The site on this target, an ankyrin repeat domain-containing protein from an Alphaproteobacteria bacterium, posed a mixed chemical problem. It combined exposed backbone, aromatic side chains and charges of both signs, so a binder had to bury greasy surface without stranding polar groups. The starting minibinder had 65 residues, forming a strand and two helices. All structures, and all gains, losses and ties reported here, were computed rather than measured.

Target sequence: MPFTKTRCTASSATLARIVQARDAIRSHDYAALNGLLAAGLNPNIPAPDGRYLVHDAILFDASGTSIDLLVHYHANLDARWTQYLNWTPAHVAWFAGRADIVEKLRRLGADIELEDTRGWSARRAMPCPITQIEGQLKFGALSMLVGHTTERPIFNSGHIA

Starting binder sequence: DKIIEYEYNNEKLEKMAEYVYKIFKLAKEKGVSDETIEQISKFFFKFIKILLEKEQEELKKLLKQ

Every substitution was made in the binder, on the best design so far, which was replaced only when a mutant improved on it.

## Mutant 1: positions 4 and 60

Isoleucine 4 was changed to valine and lysine 60 to glutamine. The isoleucine had packed against target Ser12 and Leu15, and the lysine had formed a salt bridge with target Asp23. Predicted binding was worse than that of the starting design. The shorter valine no longer reached Leu15, and the glutamine offered Asp23 only a neutral hydrogen bond. Either loss could have been responsible.

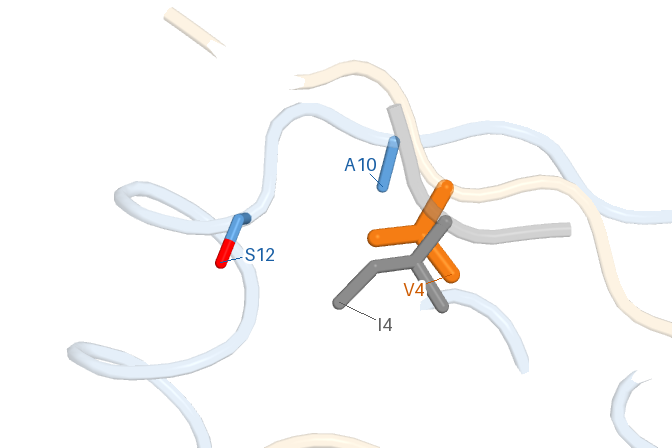
Isoleucine 4 to valine near Ala10 and Ser12, with the old binder overlaid on the new pose, the old side chain gray, the new one orange and target residues blue. The close-ups each come from a single predicted structure, whose polar contacts are dashed; some don't hold up in repeat predictions, and the text doesn't count them.

## Mutant 2: positions 3 and 10

Isoleucine 3, which lay against target Ser11, was changed to glutamate, and asparagine 10, which hydrogen-bonded to target Thr4 and Thr6, to isoleucine. This mutant was predicted to bind less tightly. The glutamate touched target Thr9, while the new isoleucine kept only packing on target Gln83. Binder Glu14 also lost its hydrogen bonds to Thr4, suggesting that the junction between the binder's strand and first helix had loosened.

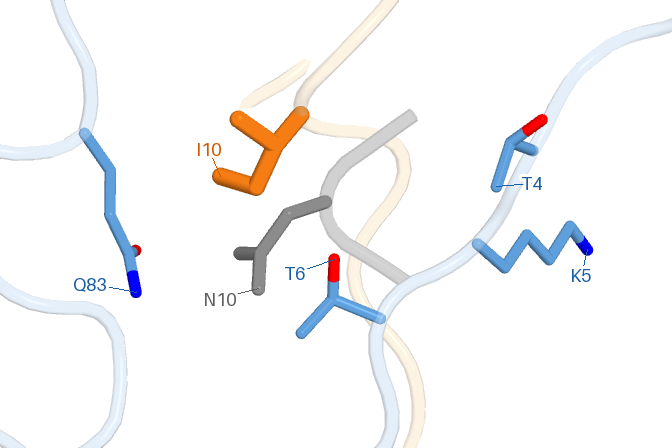
Asparagine 10 to isoleucine, with target Thr4, Thr6 and Gln83.

## Mutant 3: positions 14 and 28

Glutamate 14 was changed to glutamine and lysine 28 to phenylalanine. The glutamate had hydrogen-bonded to target Thr4, and the lysine had only grazed target Ile130. Computed binding held steady. The glutamine bonded to the backbone of target Gln83 instead, and the phenylalanine rested on target Met126, in an apparently even exchange.

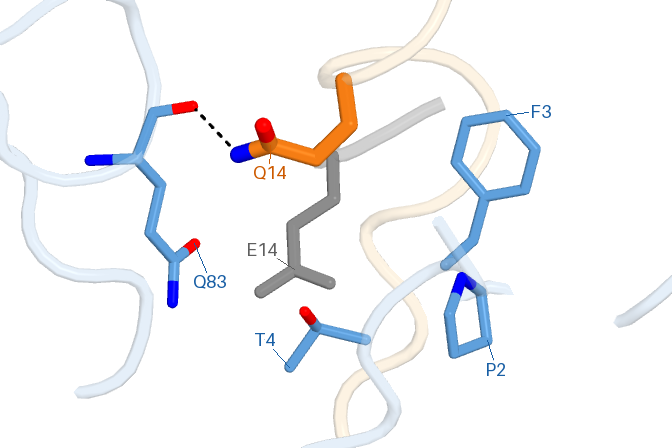
Glutamate 14 to glutamine, with target Phe3, Thr4 and Gln83.

## Mutant 4: positions 7 and 25

Glutamate 7, which packed on target Lys5, was changed to lysine, and lysine 25, which had no stable partner, to leucine. The modelled hold on the target was weaker. The leucine found target Trp120, but the new lysine made only glancing contacts, and binder Asn10 lost its backbone bond to target Thr4. A positive charge may have been poorly suited to a target strand carrying Lys5 and Arg7.

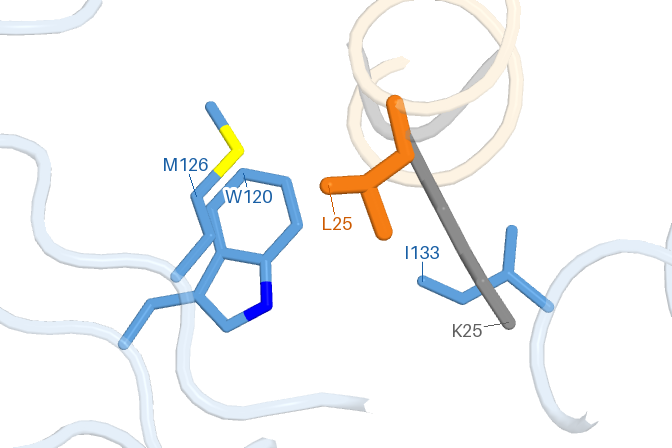
Lysine 25 to leucine near target Trp120 and Met126, with the old binder overlaid on the new pose.

## Mutant 5: positions 8 and 56

Tyrosine 8 was changed to glutamine and glutamine 56 to glutamate. The tyrosine had paired through its backbone with target Thr6, and the original glutamine had hydrogen-bonded to target Asp23 and the Val19 backbone. Predicted binding fell below that of the best design so far. Binder Gln8 bonded to the target's Asp49 backbone in place of Thr6. The glutamate gained salt bridges to target Arg22 and Arg26 but sat close to Asp23, where lost hydrogen bonds and charge repulsion may have outweighed them.

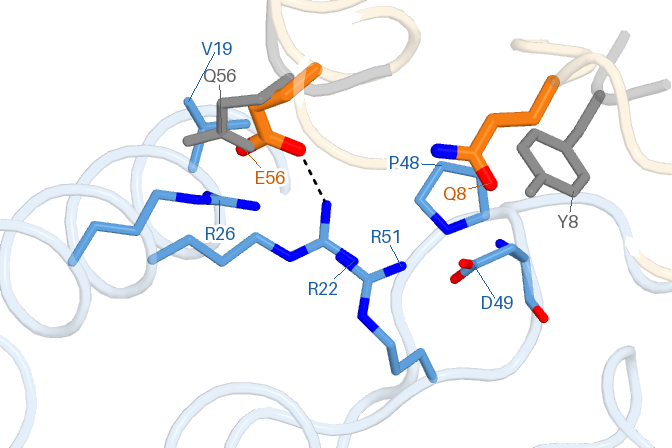
Tyrosine 8 to glutamine and glutamine 56 to glutamate near target Arg22, Arg26 and Asp49, with the old binder overlaid on the new pose.

## Mutant 6: positions 40 and 44

Isoleucine 40, which had no consistent target contact, was changed to glutamate, and phenylalanine 44, which packed on target Phe95, to valine. This mutant was predicted to bind far less tightly. It could not be placed reliably on the target, so its contacts were unknown. Adding a charge and removing a ring on the same helical face may have disrupted hydrophobic packing at the interface or within the binder.

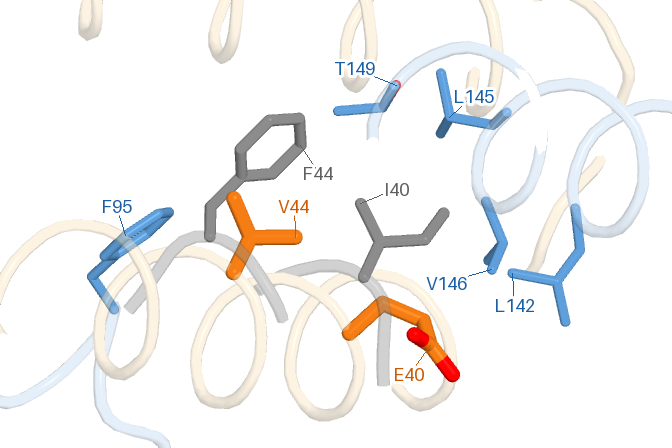
Isoleucine 40 to glutamate and phenylalanine 44 to valine, laid onto the earlier design's pose near target Phe95, Leu142 and Leu145.

## Mutant 7: positions 5 and 10

Glutamate 5, which lay on target Thr9, was changed to methionine, and asparagine 10, the partner of target Thr4 and Thr6, to glutamate. Computed binding worsened. The methionine preserved the Thr9 contact, but the new glutamate touched only target Gln83, and binder Glu14 again let go of Thr4. The resemblance to mutant 2 suggested that the short asparagine amide helped organize this junction.

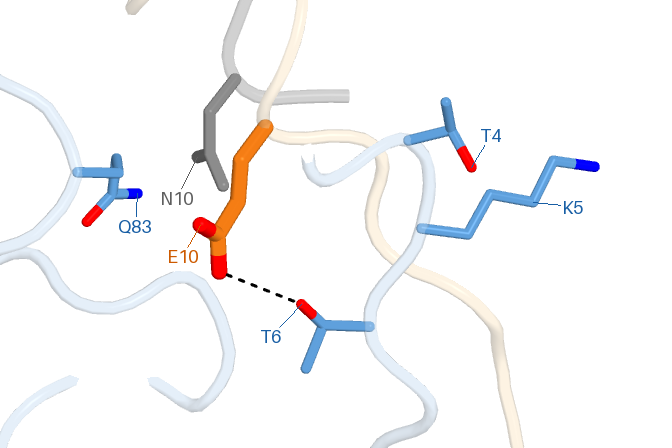
Asparagine 10 to glutamate, with target Thr4, Thr6 and Gln83.

## Mutant 8: positions 9 and 13

Asparagine 9, which brushed target Thr4, was changed to aspartate, and leucine 13, which packed on target Trp81 and Tyr84, to methionine. The predicted hold was essentially unchanged. The aspartate made a backbone bond with target Ile154. The methionine covered the same two rings as leucine, consistent with a patch that accepted either hydrophobic shape.

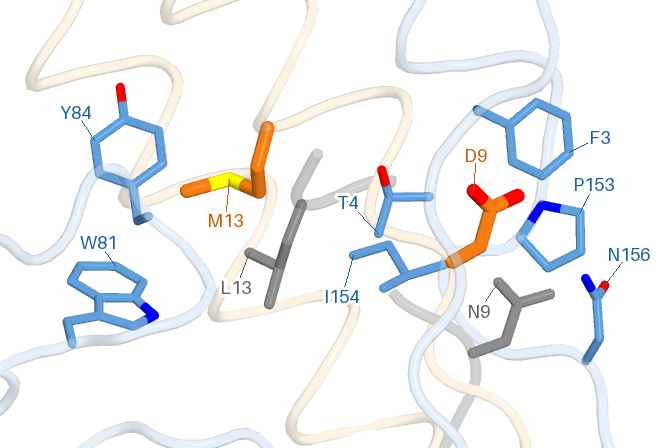
Leucine 13 to methionine and asparagine 9 to aspartate, with target Trp81, Tyr84 and Ile154.

## Mutant 9: positions 5 and 24

Glutamate 5 was changed to arginine and phenylalanine 24 to methionine. The glutamate had touched target Thr9, and the ring had packed on target Trp94, Phe95 and Met126. Predicted binding was on par with that of the best design so far. Both new side chains made only marginal contact. A new salt bridge between binder Glu7 and target Lys5 may have compensated, but the contacts did not clearly explain the tie.

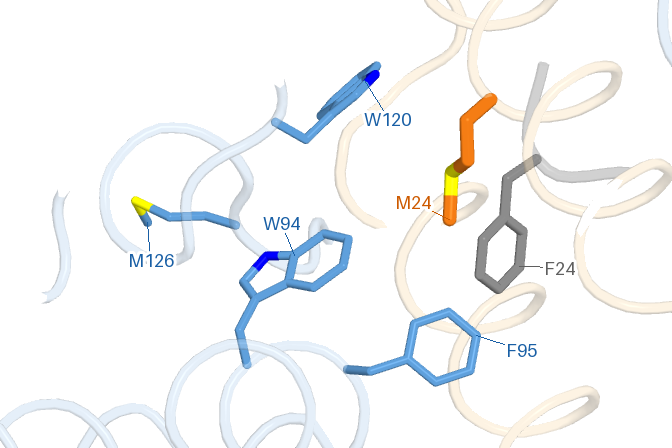
Phenylalanine 24 to methionine, with target Trp94, Phe95 and Met126.

## Mutant 10: positions 11 and 24

Glutamate 11, which lay against target Phe3, was changed to lysine, and phenylalanine 24, from the patch around target Trp94 and Phe95, to leucine. The mutant was expected to bind less tightly. The lysine retained Phe3, the leucine only skimmed target Trp94 and Trp120, and binder Asn10 lost its bonds to target Thr4 and Thr6. Since mutant 9 had tolerated losing the ring, the disturbed junction was a plausible cause.

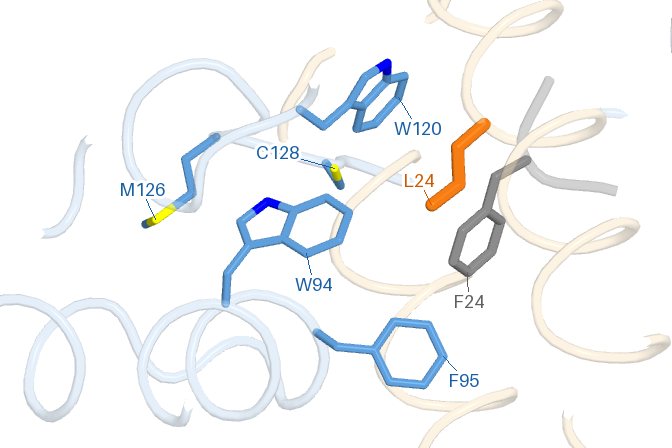
Phenylalanine 24 to leucine, with target Trp94, Phe95 and Trp120.

## Mutant 11: positions 1 and 5

Aspartate 1 was changed to tyrosine and glutamate 5 to leucine. The aspartate had hydrogen-bonded to target Ser12 and the Ala13 backbone, and the glutamate had rested on target Thr9. Modelled binding declined. The leucine kept that contact, whereas the tyrosine hardly reached Ser12. A small carboxylate suits the exposed backbone amides at the start of a target helix, and the ring probably could not substitute for it.

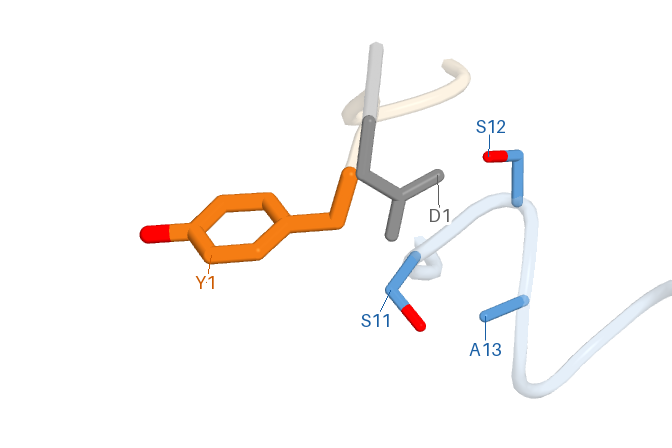
Aspartate 1 to tyrosine, with target Ser11, Ser12 and Ala13.

## Mutant 12: positions 8 and 11

Tyrosine 8, which contacted target Thr6 and Asp49, and glutamate 11, which contacted target Phe3, were both changed to lysine. The predicted hold was much weaker. Neither lysine found a lasting partner, and binder Lys2 and Ile3 lost contacts with target Ser12 and Ser11. The paired positive charges may have helped dislodge the strand from a target segment that was itself basic.

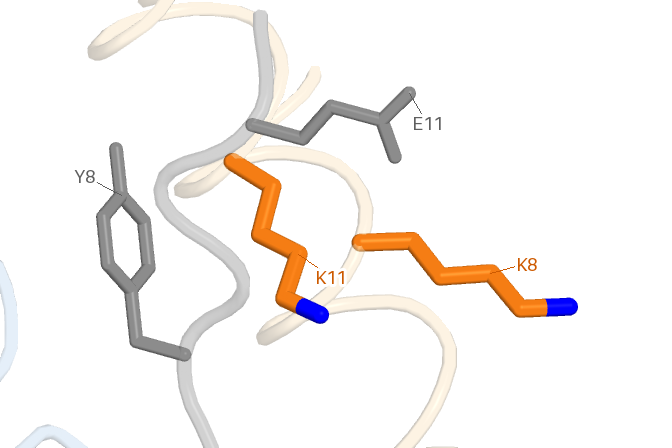
Tyrosine 8 to lysine and glutamate 11 to lysine, with the old binder overlaid on the new pose and no target residue close enough to draw.

## Mutant 13: positions 16 and 41

Methionine 16 was changed to histidine and serine 41 to lysine. They had made only faint contact with target Tyr84 and Phe95, respectively. Predicted binding was better, and this mutant became the best design so far. The histidine packed on Tyr84 and hydrogen-bonded to it, while the lysine lay along target Trp94 and Phe95 and bonded to the Trp94 backbone. Each paired nonpolar contact with a polar bond, which likely suited these aromatic edges, although their contributions could not be separated.

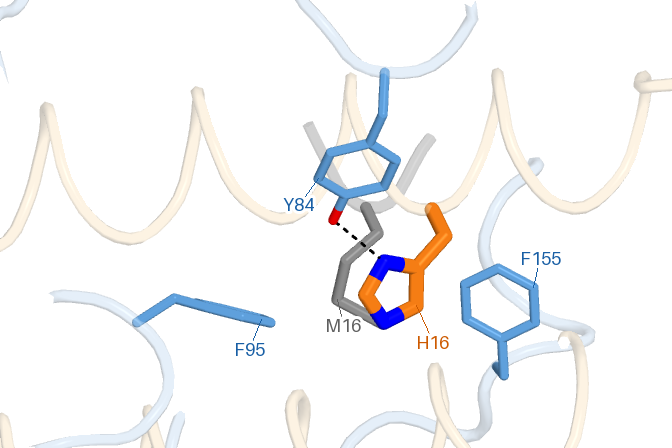
Methionine 16 to histidine, with target Tyr84, Phe95 and Phe155.

## Mutant 14: positions 14 and 52

On this new background, glutamate 14, now only loosely near target Phe3 and Thr4, was changed to glutamine. Leucine 52, which packed on target Arg51, Phe60 and Trp81, was changed to phenylalanine. The mutant was predicted to bind less tightly. The glutamine bonded to the target's Gln83 backbone, and the ring added target Leu59, but binder Glu53 lost its packing on Phe60. Because mutant 3 had tolerated the glutamine, crowding by the larger ring was the likelier explanation.

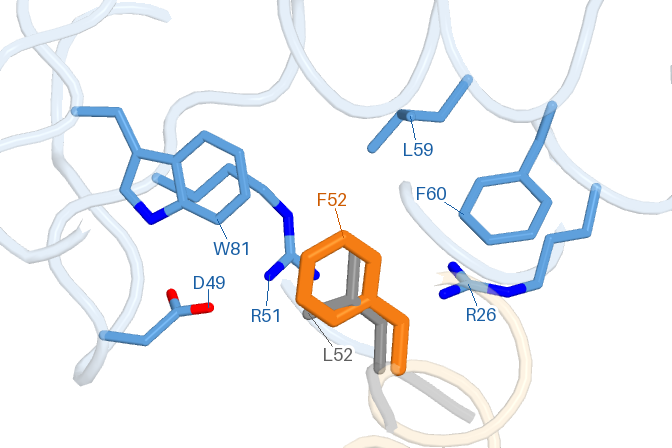
Leucine 52 to phenylalanine near target Arg51, Leu59, Phe60 and Trp81, with the old binder overlaid on the new pose.

## Mutant 15: positions 8 and 21

Tyrosine 8, which contacted target Thr6, Asp49 and Gln83, was changed to lysine, and tyrosine 21, which packed on target Arg118 and Trp120, to histidine. Computed binding stayed about the same. The histidine kept both partners. The lysine again had none, but in the shifted pose binder Glu55 gained a salt bridge to target Arg22. Lysine at position 8 was therefore not always costly, and its effect in mutant 12 probably depended on the accompanying substitution or the background.

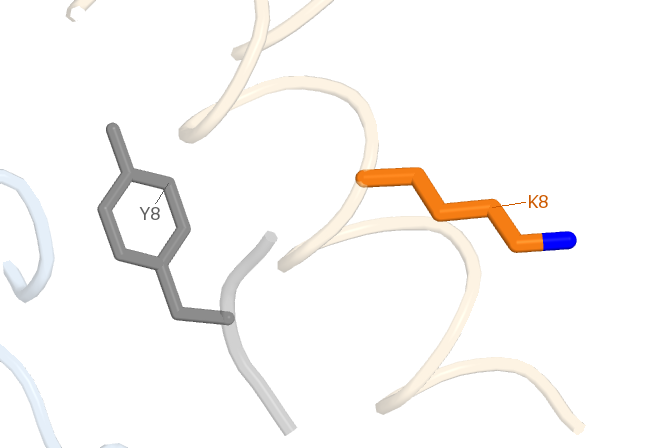
Tyrosine 8 to lysine, with the old binder overlaid on the new pose and no target residue close enough to draw.

## Mutant 16: positions 4 and 21

Isoleucine 4, which packed on target Leu15, was changed to glutamate, and tyrosine 21, which lay on target Arg118 and Trp120, to histidine. The modelled hold was weaker. The glutamate kept the backbone bond to target Ala10 but lost Leu15, and the histidine touched only Arg118. Given the tolerance of histidine in mutant 15, placing a charge beside hydrophobic Leu15 was the more probable cause.

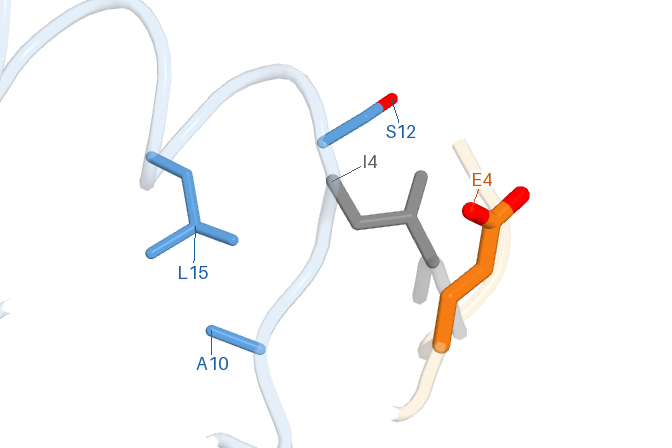
Isoleucine 4 to glutamate, with target Ala10, Ser12 and Leu15.

## Mutant 17: positions 6 and 28

Tyrosine 6 was changed to phenylalanine and lysine 28 to arginine. The tyrosine had packed on target Cys8, Thr9 and Pro48, and the lysine on target Ala125. Predicted binding surpassed that of the best design so far, and both substitutions were carried forward. The phenylalanine kept the backbone bond to Cys8 and sat among Cys8, Leu15, Pro48 and Phe155 of the target, while the arginine lay on target Cys128. Removing the hydroxyl may have let the ring settle into a nonpolar pocket, though the arginine could also have contributed.

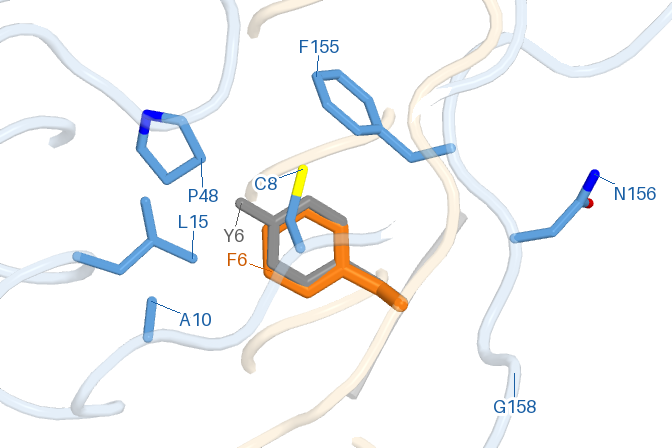
Tyrosine 6 to phenylalanine near target Cys8, Leu15, Pro48 and Phe155, with the old binder overlaid on the new pose.

## Mutant 18: positions 41 and 56

Lysine 41, which bonded to the target's Trp94 backbone, was changed to tyrosine, and glutamine 56, which bonded to target Asp23 and the Val19 backbone, to leucine. The mutant was predicted to bind less tightly. The tyrosine packed on target Trp94 and Phe95, and the leucine on target Val19, Arg22 and Arg26. Both lost their predecessors' hydrogen bonds, for which extra packing apparently did not compensate.

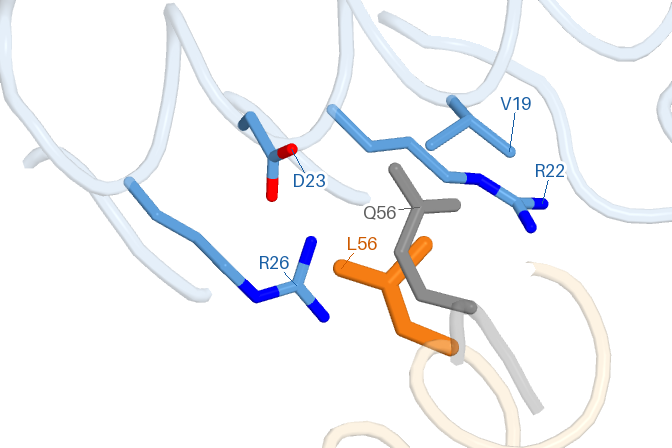
Glutamine 56 to leucine, with target Val19, Arg22, Asp23 and Arg26.

## Mutant 19: positions 45 and 62

Phenylalanine 45, which packed on target Leu59, Phe95 and Ala96, was changed to leucine, and leucine 62, which touched target Ser157, to isoleucine. Computed binding held, so neither substitution was retained. The new leucine kept Phe95 and Ala96, and the isoleucine had no regular partner. A smaller hydrophobic group seemed sufficient at position 45, perhaps helped by a new bond from binder Lys49 to the Leu59 backbone.

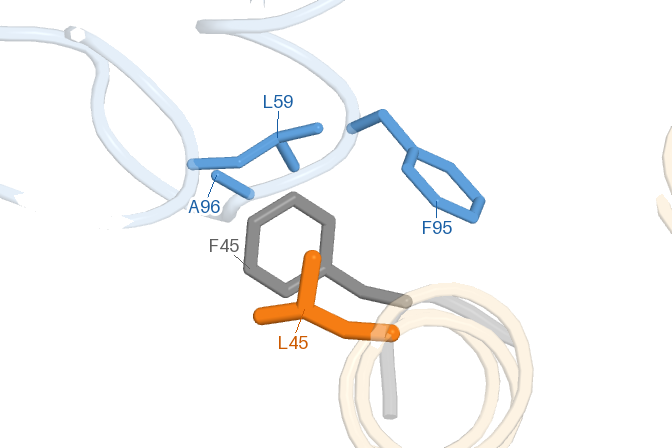
Phenylalanine 45 to leucine, with target Leu59, Phe95 and Ala96.

## Final design and requirements of the site

The best design overall was mutant 17, which had a confidently modelled interface and was predicted to bind better than the starting design. It carried tyrosine 6 to phenylalanine, methionine 16 to histidine, lysine 28 to arginine and serine 41 to lysine.

Final binder sequence: DKIIEFEYNNEKLEKHAEYVYKIFKLAREKGVSDETIEQIKKFFFKFIKILLEKEQEELKKLLKQ

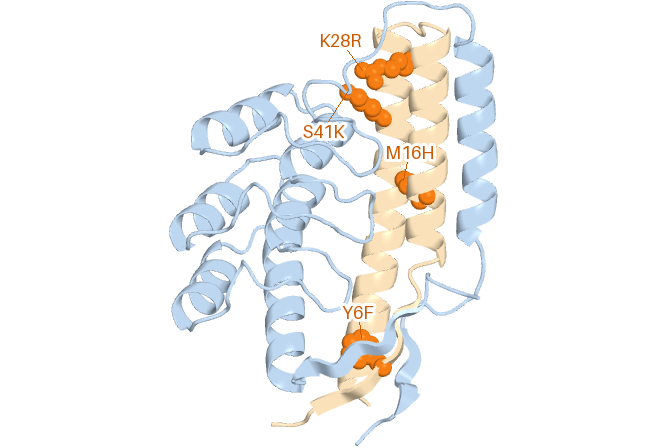
The final complex, with the target pale blue, the binder pale orange and side chains that differ from the start as orange spheres.

Because substitutions came in pairs, preferences at single positions remained inferences. Along the binder's strand, the predictions favored backbone pairing with target Thr4, Thr6, Cys8, Ala10 and Ser12, supported by aspartate at position 1, isoleucine at 4, a nonpolar ring at 6 and asparagine at 10.

On the binder's helices, they favored hydrophobic side chains at 13, 44, 45 and 52 against target Trp81, Tyr84, Phe95 and Phe60, with some freedom of shape at 13 and 45. At the edges of that surface, they favored residues that could both pack and donate hydrogen bonds: binder His16 at target Tyr84, Lys41 at target Trp94 and Gln56 at target Val19 and Asp23. Arginine at 28 accompanied a predicted gain but had a less clear role.

The predictions disfavored mutants with acidic residues at binder positions 4, 10, 40 or 56, lysine at 7 or 11, a small side chain at 44 or extra bulk at 52, and those that traded the hydrogen bonds at 1, 10, 41 or 56 for packing alone.